Designing a nanobody against the molybdopterin synthase sulfur carrier subunit

The residue that catches the eye at this site is a phenylalanine on a target loop, with nanobody side chains gathered around its ring. The target is the molybdopterin synthase sulfur carrier subunit from Agaricomycotina, and the binder is a 118-residue VHH. Every structure and binding change here is computed, and none is confirmed by measurement.

Target sequence: MKPITVLYFASIRTHLGIEQESFPAPSTLSKVKAEIVSRHPDDKTKSILEGCMWSVGDEMADEDEDGDKEIKGGVVVAVIPPVSGG

Starting nanobody: QVQLVETGGGLVQPGGSLKLSCAASGSLSRFGIVGWYRQAPGKQRELVATMINTVPLISEDSVKGRFTISRDNAKNTVYLQMNSLKPEDTAVYYCNALETKYGLEDYWGQGTQVTVSS

Here is the predicted structure of the unmutated complex.
């Protein structure tokens, strides 16, 4: 089964120094977020992720409403920290 | 099979503006992530701006406040509005579109030259 690919943008990409990571499929957004924190357990990663927007496939996702929805193999998840100011 | 074709490049004086267009031969709405990259001679290609579904991001501090990305799915086109151009912005600009639902797969245009010179 194809993995789930997470793409990192903005401050999380800069902080981690990587543009993407692969995760086991199937999963959920809540599990993917938890696994990112597990792999990168520093306080700054956790802080950035708490403020992020998320994209799952071709749709924006709401962590509270969509956190338990299935993410199939091959789907791309984007991590989008907020822009400063504004 | 999707083709991306960039237009709108050219020669412009410092302080000038250009608007780049990237026309897709198929439906642009299937691509969750679209973006603009640039490559100056002797440098690595760099991400300039991206649009992740409905969220635009400018990747480079040097262009923040000067460049704006947008997309018009009805016209199957991605735009890059470039204002207050500087000689440092001289590069070939490439459009990129990523399919994000059925595996990460990207498509690239041929590029359009932007030259900023007195």
């Amino acid at each position: 089964m194809k993995p789930i690919t997470v793409l990192y943008f903005a401050s999380i990409r800069t902080h981690l120094g990587i543009e993407q990571e692969s995760f086991p499929a199937p999963s959920t957004l809540s599990k993917v977020k938890a696994e990112i924190v597990s792999r990168h357990p520093d306080d700054k990663t956790k802080s950035i992720l708490e403020g992020c927007m998320w994209s799952v496939g071709d749709e924006m996702a709401d962590e509270d409403e969509d956190g338990d929805k299935e993410i199939k193999g091959g789907v791309v998840v984007a991590v989008i920290p907020p822009v400063s100011g504004g | 099979q999707v083709q991306l074709v960039e237009t709108g490049g050219g020669l412009v004086q410092p302080g000038g503006s250009l608007k780049l267009s990237c026309a897709a031969s198929g439906s642009l709405s299937r691509f969750g992530i679209v973006g603009w990259y640039r490559q100056a001679p002797g440098k690595q290609r760099e991400l300039v701006a991206t649009m992740i579904n409905t969220v635009p991001l400018i990747s480079e501090d040097s262009v923040k406040g000067r460049f704006t990305i947008s997309r018009d799915n009805a016209k199957n086109t991605v735009y890059l509005q470039m204002n207050s151009l500087k000689p440092e912005d001289t590069a070939v600009y490439y459009c990129n579109a990523l399919e994000t639902k059925y595996g990460l797969e990207d498509y690239w245009g041929q590029g359009t030259q932007v030259t900023v010179s007195s």

Numbering runs sequentially along each chain, without an antibody scheme. The phenylalanine is target F9, and at the start it is surrounded by binder I33 from CDR1 and T50, I52 and L57 from CDR2. CDR3 lies alongside target G74 and V76, making backbone hydrogen bonds. Each variant is built on the best design so far, which I call the current lead.

1. Swapped into the starting design, G32T, N53L and S59D together are predicted to boost binding. Binder G32 only grazes the target, whereas T32 rests against target D58. L53 gives up the asparagine's hydrogen bond to target S55 but stays against target D58, E59 and M60. D59 hydrogen bonds to the backbone of target A10, where serine had no steady partner. Elsewhere, binder L47 now meets target F9 and R13, and binder I52 reaches target A78, while CDR3 loses its packing against target G57 and its bond to target K2. I can't divide the credit, and all three mutations carry forward.

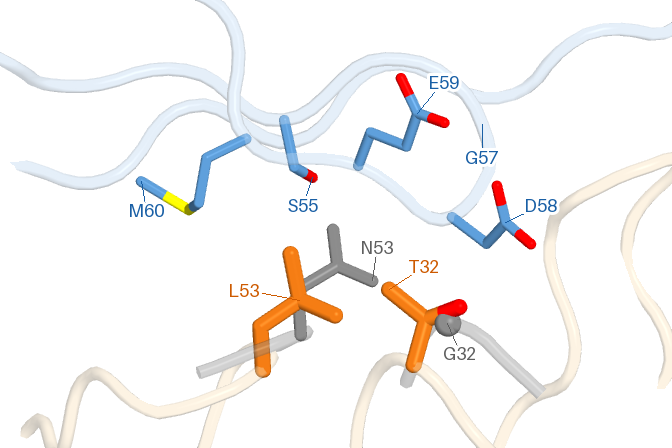
Binder N53L and G32T beside target S55, G57, D58, E59 and M60, with old side chains gray, new ones orange and target residues blue. Only one of the repeated predictions is pictured each time, with dashes for its possible hydrogen bonds; the description keeps to bonds found in a majority of the models.

2. If the current lead is given D59F, it will likely bind far worse. The aspartate hydrogen bonds to the backbone of target A10, and with phenylalanine there the nanobody has no reliable placement on the target. My inference is that a bulky ring with no hydrogen bond acceptor is a poor partner for that backbone, even with target F9 nearby. D59 stays.

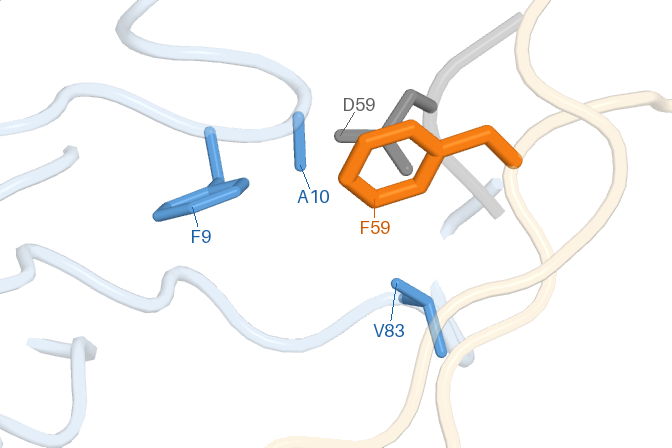
Binder D59F with target F9, A10 and V83.

3. Here's my read on I52L, D59E and L104G together: a large predicted loss in affinity. In the current lead, I52 touches target F9, A78 and I80, D59 bonds to target A10, and L104 covers target L7 and V76. The variant yields no trustworthy complex to inspect. Leucine moves a branch point, glutamate lengthens the acid's reach, and glycine removes a hydrophobic side chain altogether. Any of these could be responsible, and none is kept.

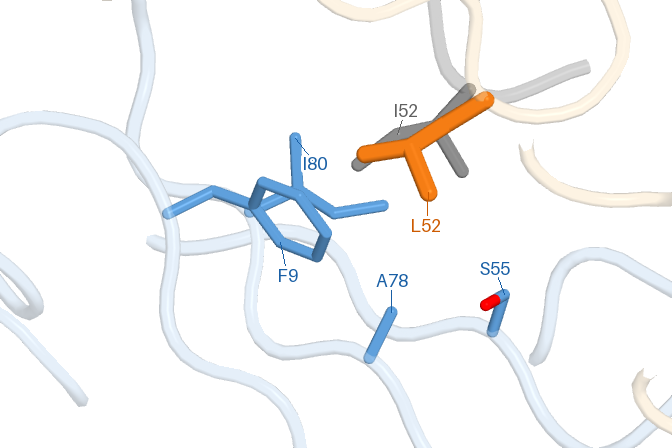
Binder I52L among target F9, S55, A78 and I80.

4. The T32R, G103E and L104R variant, set against the current lead, is computed to be a much weaker binder. The new contacts look attractive: R32 forms a salt bridge and a hydrogen bond with target D58, E103 pairs with target K2, and R104 hydrogen bonds to target Q20. However, binder position 103 loses its backbone bond to target G74, and position 104 no longer covers target L7 and V76. Surface polar contacts compete with water, so I suspect they cannot repay those losses. The lead is unchanged.

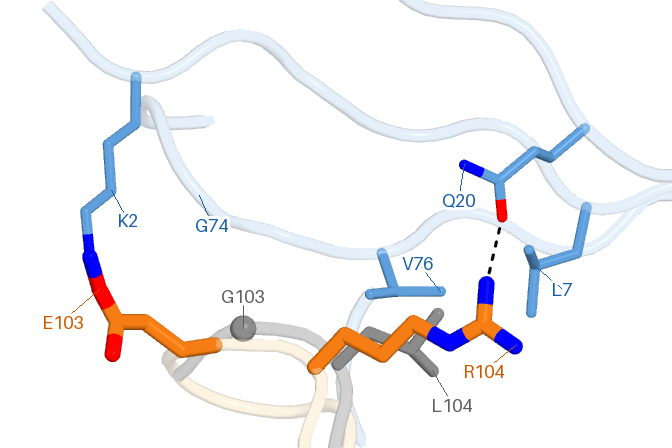
Binder L104R and G103E with target K2, L7, Q20, G74 and V76.

5. In models of the complex, the V55G variant binds far less favorably than the current lead. Binder V55 sits against a hydrophobic patch made of target M53, M60 and I80, and the glycine version finds no convincing position on the target. Glycine both removes the side chain and frees the backbone, so lost packing and a looser CDR2 are each plausible causes. Valine is retained.

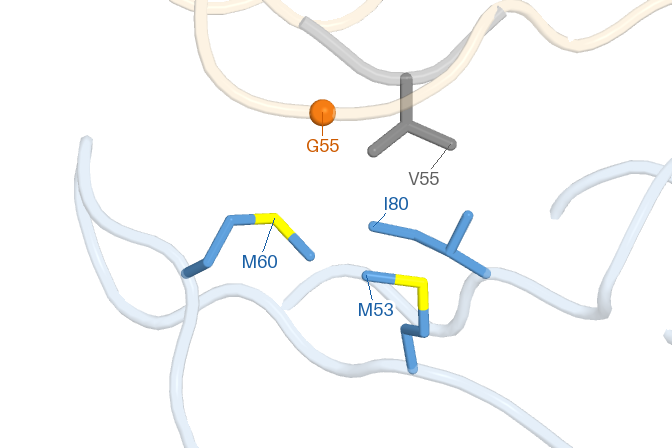
Binder V55G next to target M53, M60 and I80.

6. Introduced together, I33L, P56Y and D59S are predicted to impair binding severely. In the current lead, I33 touches target F9, P56 has no consistent partner, and D59 holds the backbone of target A10. The variant's placement is too uncertain to give new contacts. A changed shape beside the ring or a lost hydrogen bond could explain the drop, as could removing a proline that restrains CDR2. All three mutations are dropped.

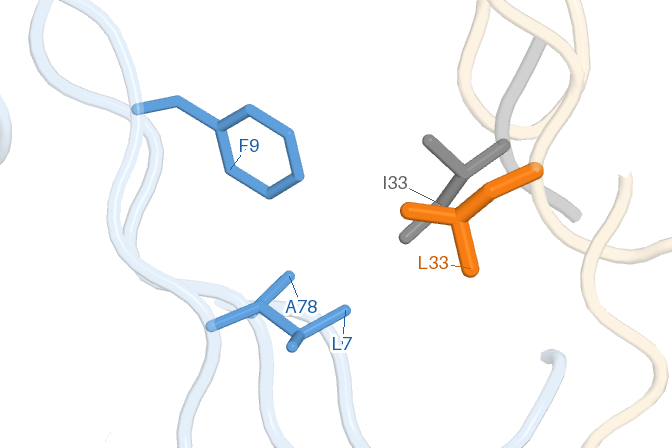
Binder I33L with target L7, F9 and A78.

7. With T32L alone, the nanobody is expected to bind worse. Leucine still lies against target D58, as threonine does, but its neighbors shift: binder L53 loses target D58 and E59, and binder I52 loses target A78. It looks as though the larger, nonpolar side chain disturbs the way CDR2 sits beside this acidic loop. A mutation can keep its own contact and still cost others. T32 remains.

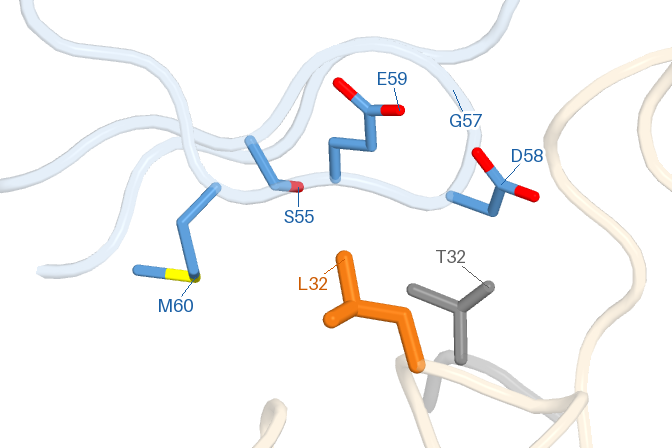
Binder T32L near target S55, G57, D58, E59 and M60.

8. My read on D106T is a predicted gain in affinity. Neither aspartate nor threonine at this CDR3 position makes steady contact with the target, so the contacts do not explain the result. Removing a negative charge might help against a fairly acidic target, or threonine might favor a useful loop shape, but both ideas are guesses. D106T joins the current lead.

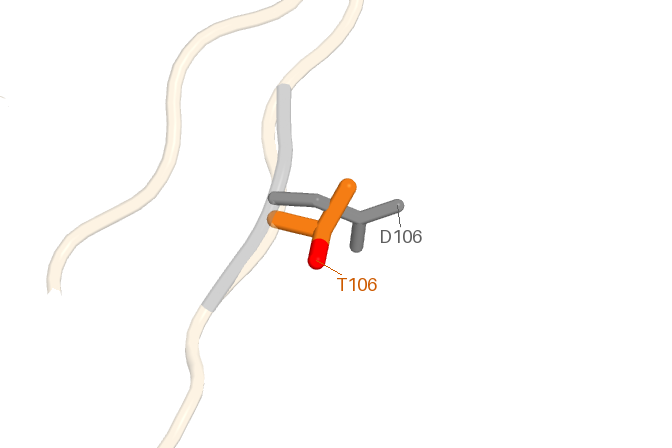
Binder D106T, with no target residue close enough to be drawn.

9. Compared with the current lead, the I52A, I58L and L104V variant is a far weaker predicted binder. Binder I58 only brushes target A10, but I52 lies against target F9, A78 and I80, and L104 against target L7 and V76. No dependable complex emerges for the variant. Shortening side chains at both hydrophobic patches could leave gaps, although I can't separate that from an effect of I58L. The set is discarded.

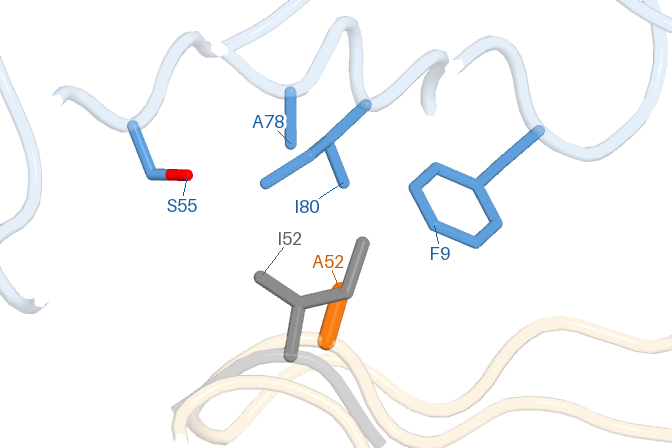
Binder I52A with target F9, S55, A78 and I80.

10. Modelled with the target, the variant carrying I33D, P56E and K101E binds much less favorably. In the current lead, I33 contacts target F9, P56 skims target V83, and K101 forms a salt bridge with target D58. The variant has no well-defined binding position, so I can only reason from the old one. D33 would put a charge against a hydrophobic ring, and E101 would face another acid. Both seem unfavorable, and nothing carries forward.

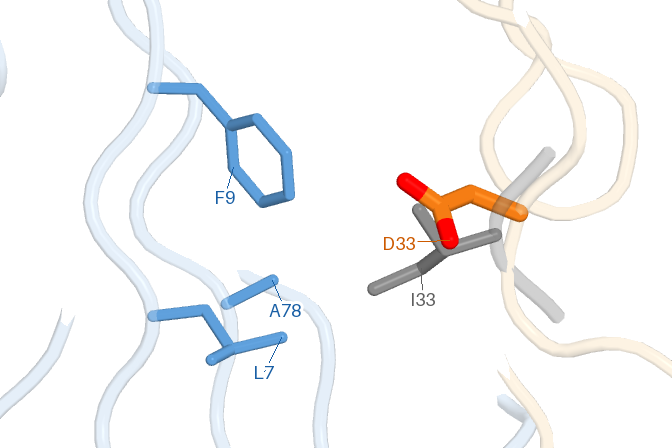
Binder I33D beside target L7, F9 and A78.

11. Placed in the current lead, I58Q is predicted to weaken binding sharply. Isoleucine and glutamine each make only glancing contact with target A10, and the differences appear elsewhere. Binder L47 comes off target F9, binder I52 off target A78, and binder V55 off target I80. I infer that I58 supports the shape of the binding surface from within the nanobody, which makes it less free to change than its own contacts suggest. Isoleucine stays.

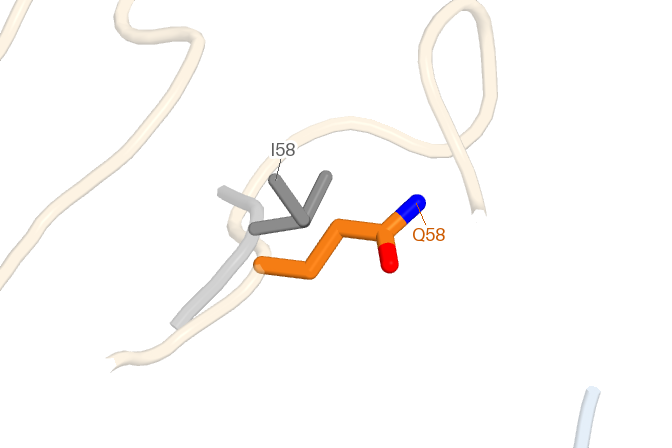
Binder I58Q, with no target residue near enough to appear.

12. If the binder receives T50S and L57I, the prediction is that it binds worse. S50 still touches target F9, as threonine does. I57 keeps the leucine's contact with target I80 but trades target F9 for A10. Binder I52 also loses target A78, and binder V55 loses target I80. These conservative mutations seem to loosen the fit around the ring, though their separate effects are unknown. Neither is adopted.

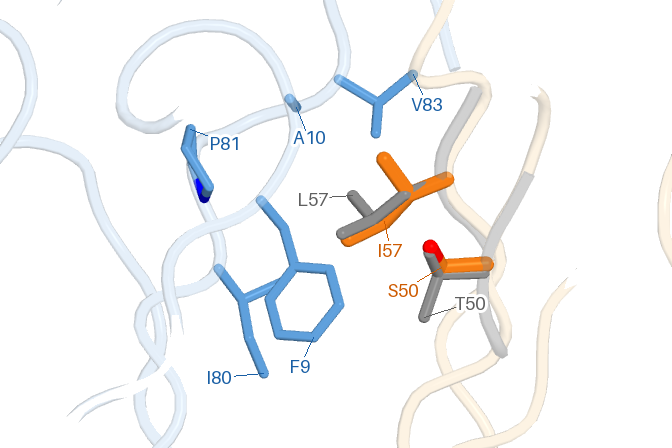
Binder L57I and T50S with target F9, A10, I80, P81 and V83.

13. For P56E, Y102F and L104F together, my read is a large computed loss in affinity. E56 grazes target V83 just as proline does, and F102 makes only a faint contact with target G74. F104 keeps target L7 and V76 and adds target T5, while binder V55 loses target I80. Those modest changes do not account well for so large a drop. Replacing the proline or crowding CDR3 might contribute, and the current lead stands.

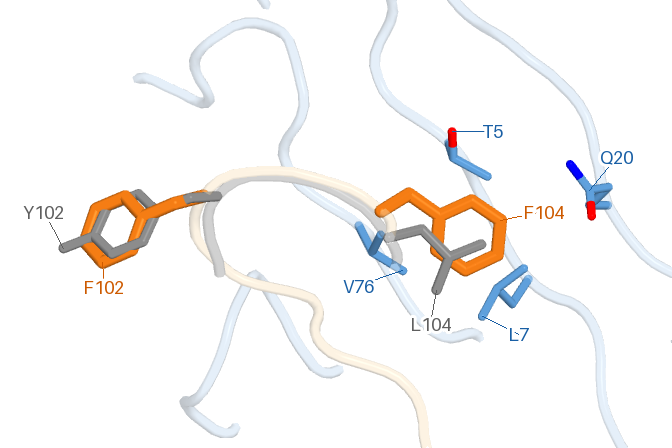
Binder L104F and Y102F with target T5, L7, Q20 and V76.

14. The D59S and K101R variant, set against the current lead, is modelled as a much weaker binder. R101 preserves the salt bridge to target D58, though with less packing than lysine. S59 loses the hydrogen bond to the backbone of target A10 and merely brushes target A10 and T14. That missing bond is my main suspect, but this pair alone cannot settle it. Both mutations are left behind.

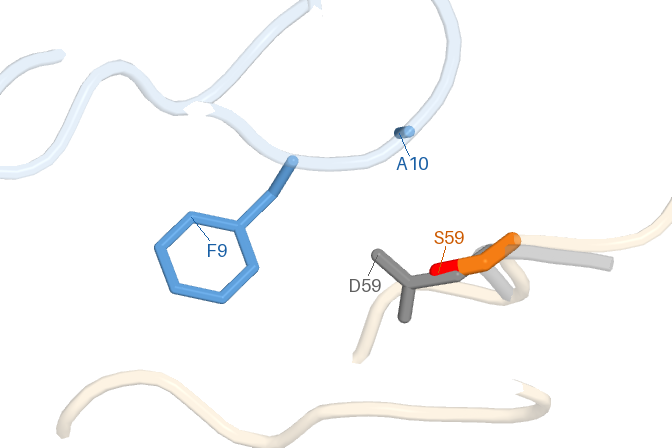
Binder D59S next to target F9 and A10.

15. In the computed complex, the L53S and G103R variant binds more favorably than the current lead. S53 keeps target M60 but withdraws from target D58 and E59. R103 makes a backbone hydrogen bond with target G74, which the glycine by this stage only grazes. Binder T32 gains a bond to the backbone of target D58 and binder T100 settles against target G57, although binder I52 loses target A78. A small polar residue may let the acidic loop sit closer, and arginine may steady the CDR3 backbone. Neither effect is isolated, and both mutations enter the lead.

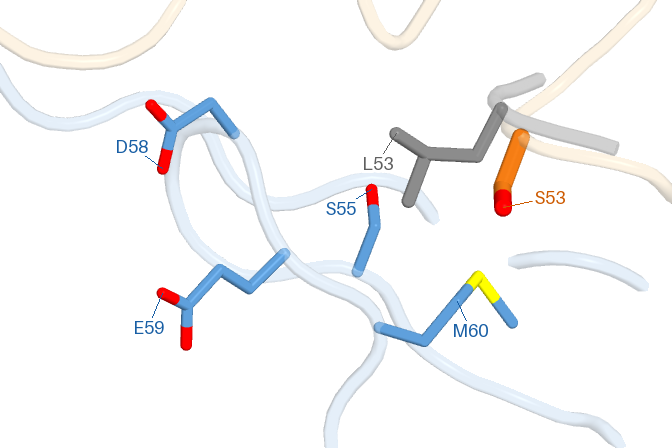
Binder L53S beside target S55, D58, E59 and M60.

16. Added to the current lead, R30L, I52L and T100V are predicted to impair binding greatly. Binder R30 makes little contact with target D58, I52 rests on target F9 and I80, and T100 hydrogen bonds to the backbones of target G57 and V76. The variant cannot be placed with confidence. Valine resembles threonine in shape but lacks the hydroxyl needed for the bond to target G57, which offers one explanation. I52L is another candidate, and none of the three is kept.

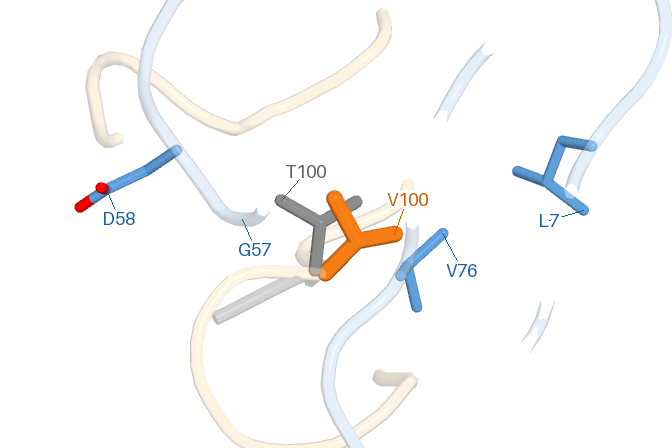
Binder T100V, laid onto the earlier design's pose, with target L7, G57, D58 and V76.

17. Given V55A and R103K, the nanobody is expected to bind far worse. K103 keeps the arginine's backbone bond with target G74. A55 hardly reaches target M53, whereas valine sits against both target M53 and I80. Alongside the V55G result, this suggests that binder position 55 needs enough hydrophobic bulk to reach the patch, although R103K may share the blame. The lead keeps V55 and R103.

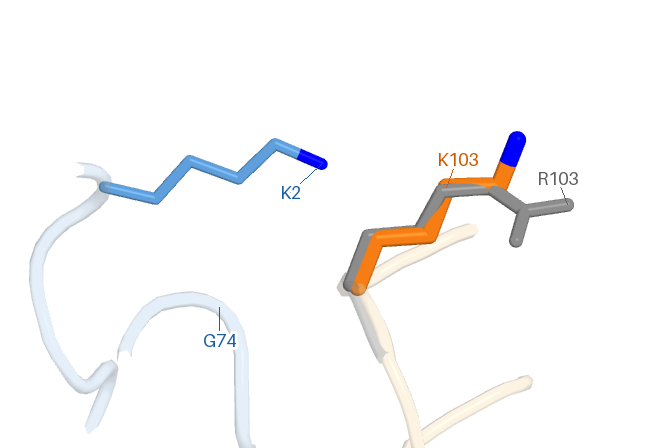
Binder R103K with target K2 and G74.

18. Here's my read on D59M: a steep predicted fall in affinity. Methionine lies against target F9 and A10, but the aspartate's hydrogen bond to the target A10 backbone is gone. As with phenylalanine at this position, a nonpolar side chain appears to be no substitute for a well-placed acceptor, even when it adds packing. D59 is retained.

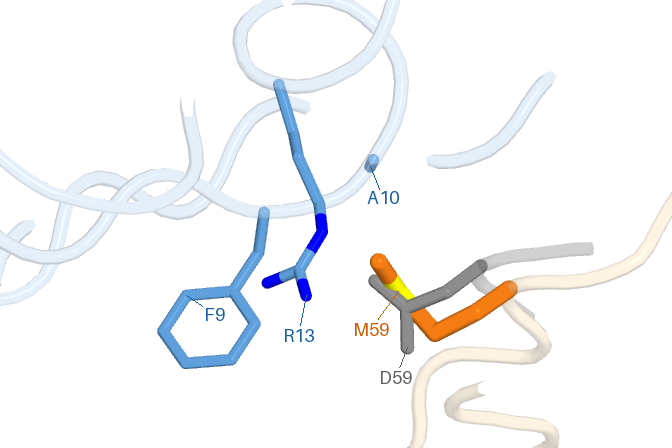
Binder D59M near target F9, A10 and R13.

19. The K101R variant is predicted to be about equivalent to the current lead. Lysine and arginine both lie against target D58 and form a salt bridge with it, so either positive side chain seems to serve. This also points to D59S as the likelier cause of the loss in variant 14, though the background differs. The lead keeps K101.

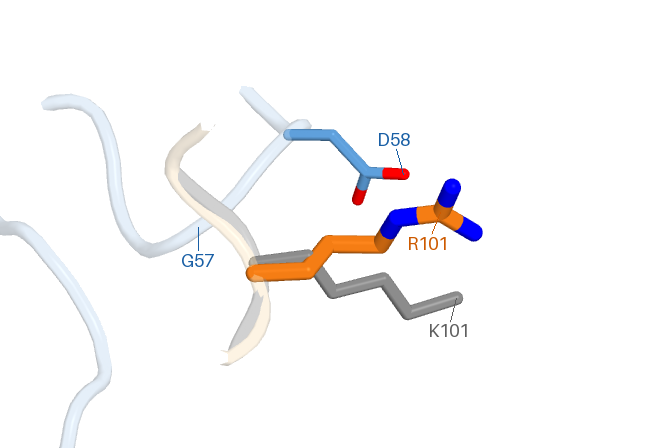
Binder K101R beside target G57 and D58.

The best design overall is variant 15, which differs from the start by G32T, N53S, S59D, G103R and D106T. It is predicted to bind far better than the starting nanobody, and its interface is modelled with confidence.

Final sequence: QVQLVETGGGLVQPGGSLKLSCAASGSLSRFTIVGWYRQAPGKQRELVATMISTVPLIDEDSVKGRFTISRDNAKNTVYLQMNSLKPEDTAVYYCNALETKYRLETYWGQGTQVTVSS

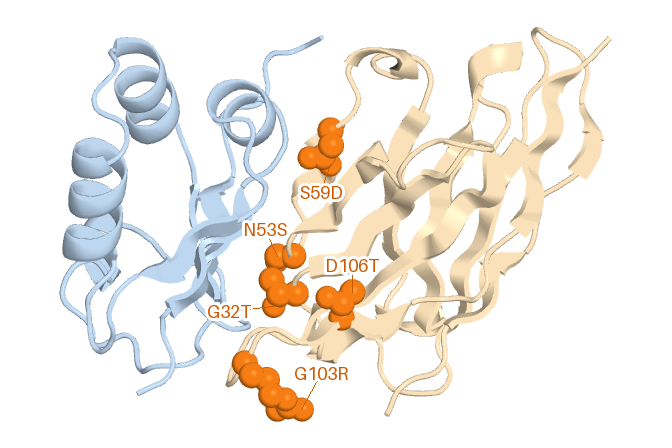
The whole final complex, with the target pale blue, the binder pale orange and the side chains that differ from the start as orange spheres.

For this target, the predictions favor a closely fitted, mostly hydrophobic surface around target F9 and I80, supplied by binder I33, L47, T50, I52 and L57. Binder V55 extends that surface to target M53, L104 covers target L7 and V76, and I58 seems to support it indirectly.

Around that core, they favor hydrogen bonds to the target's backbone: binder D59 to target A10, binder T32 to target D58, binder T100 to target G57 and V76, and the main chain of binder R103 to target G74. Aspartate at 59 has the strongest evidence among these. Near the target's acidic loop, lysine or arginine suits binder position 101, and serine is favored at 53, at least together with R103. Away from the contacts, threonine is preferred to aspartate at binder position 106.

The single mutations argue against nonpolar replacements at binder position 59, leucine at 32, glycine at 55 and glutamine at 58. The combined ones suggest, less firmly, avoiding smaller, reshaped or charged side chains at 33, 52 and 104. In these predictions, a new salt bridge or extra packing does not make up for giving away the existing hydrophobic fit or the bond to target A10.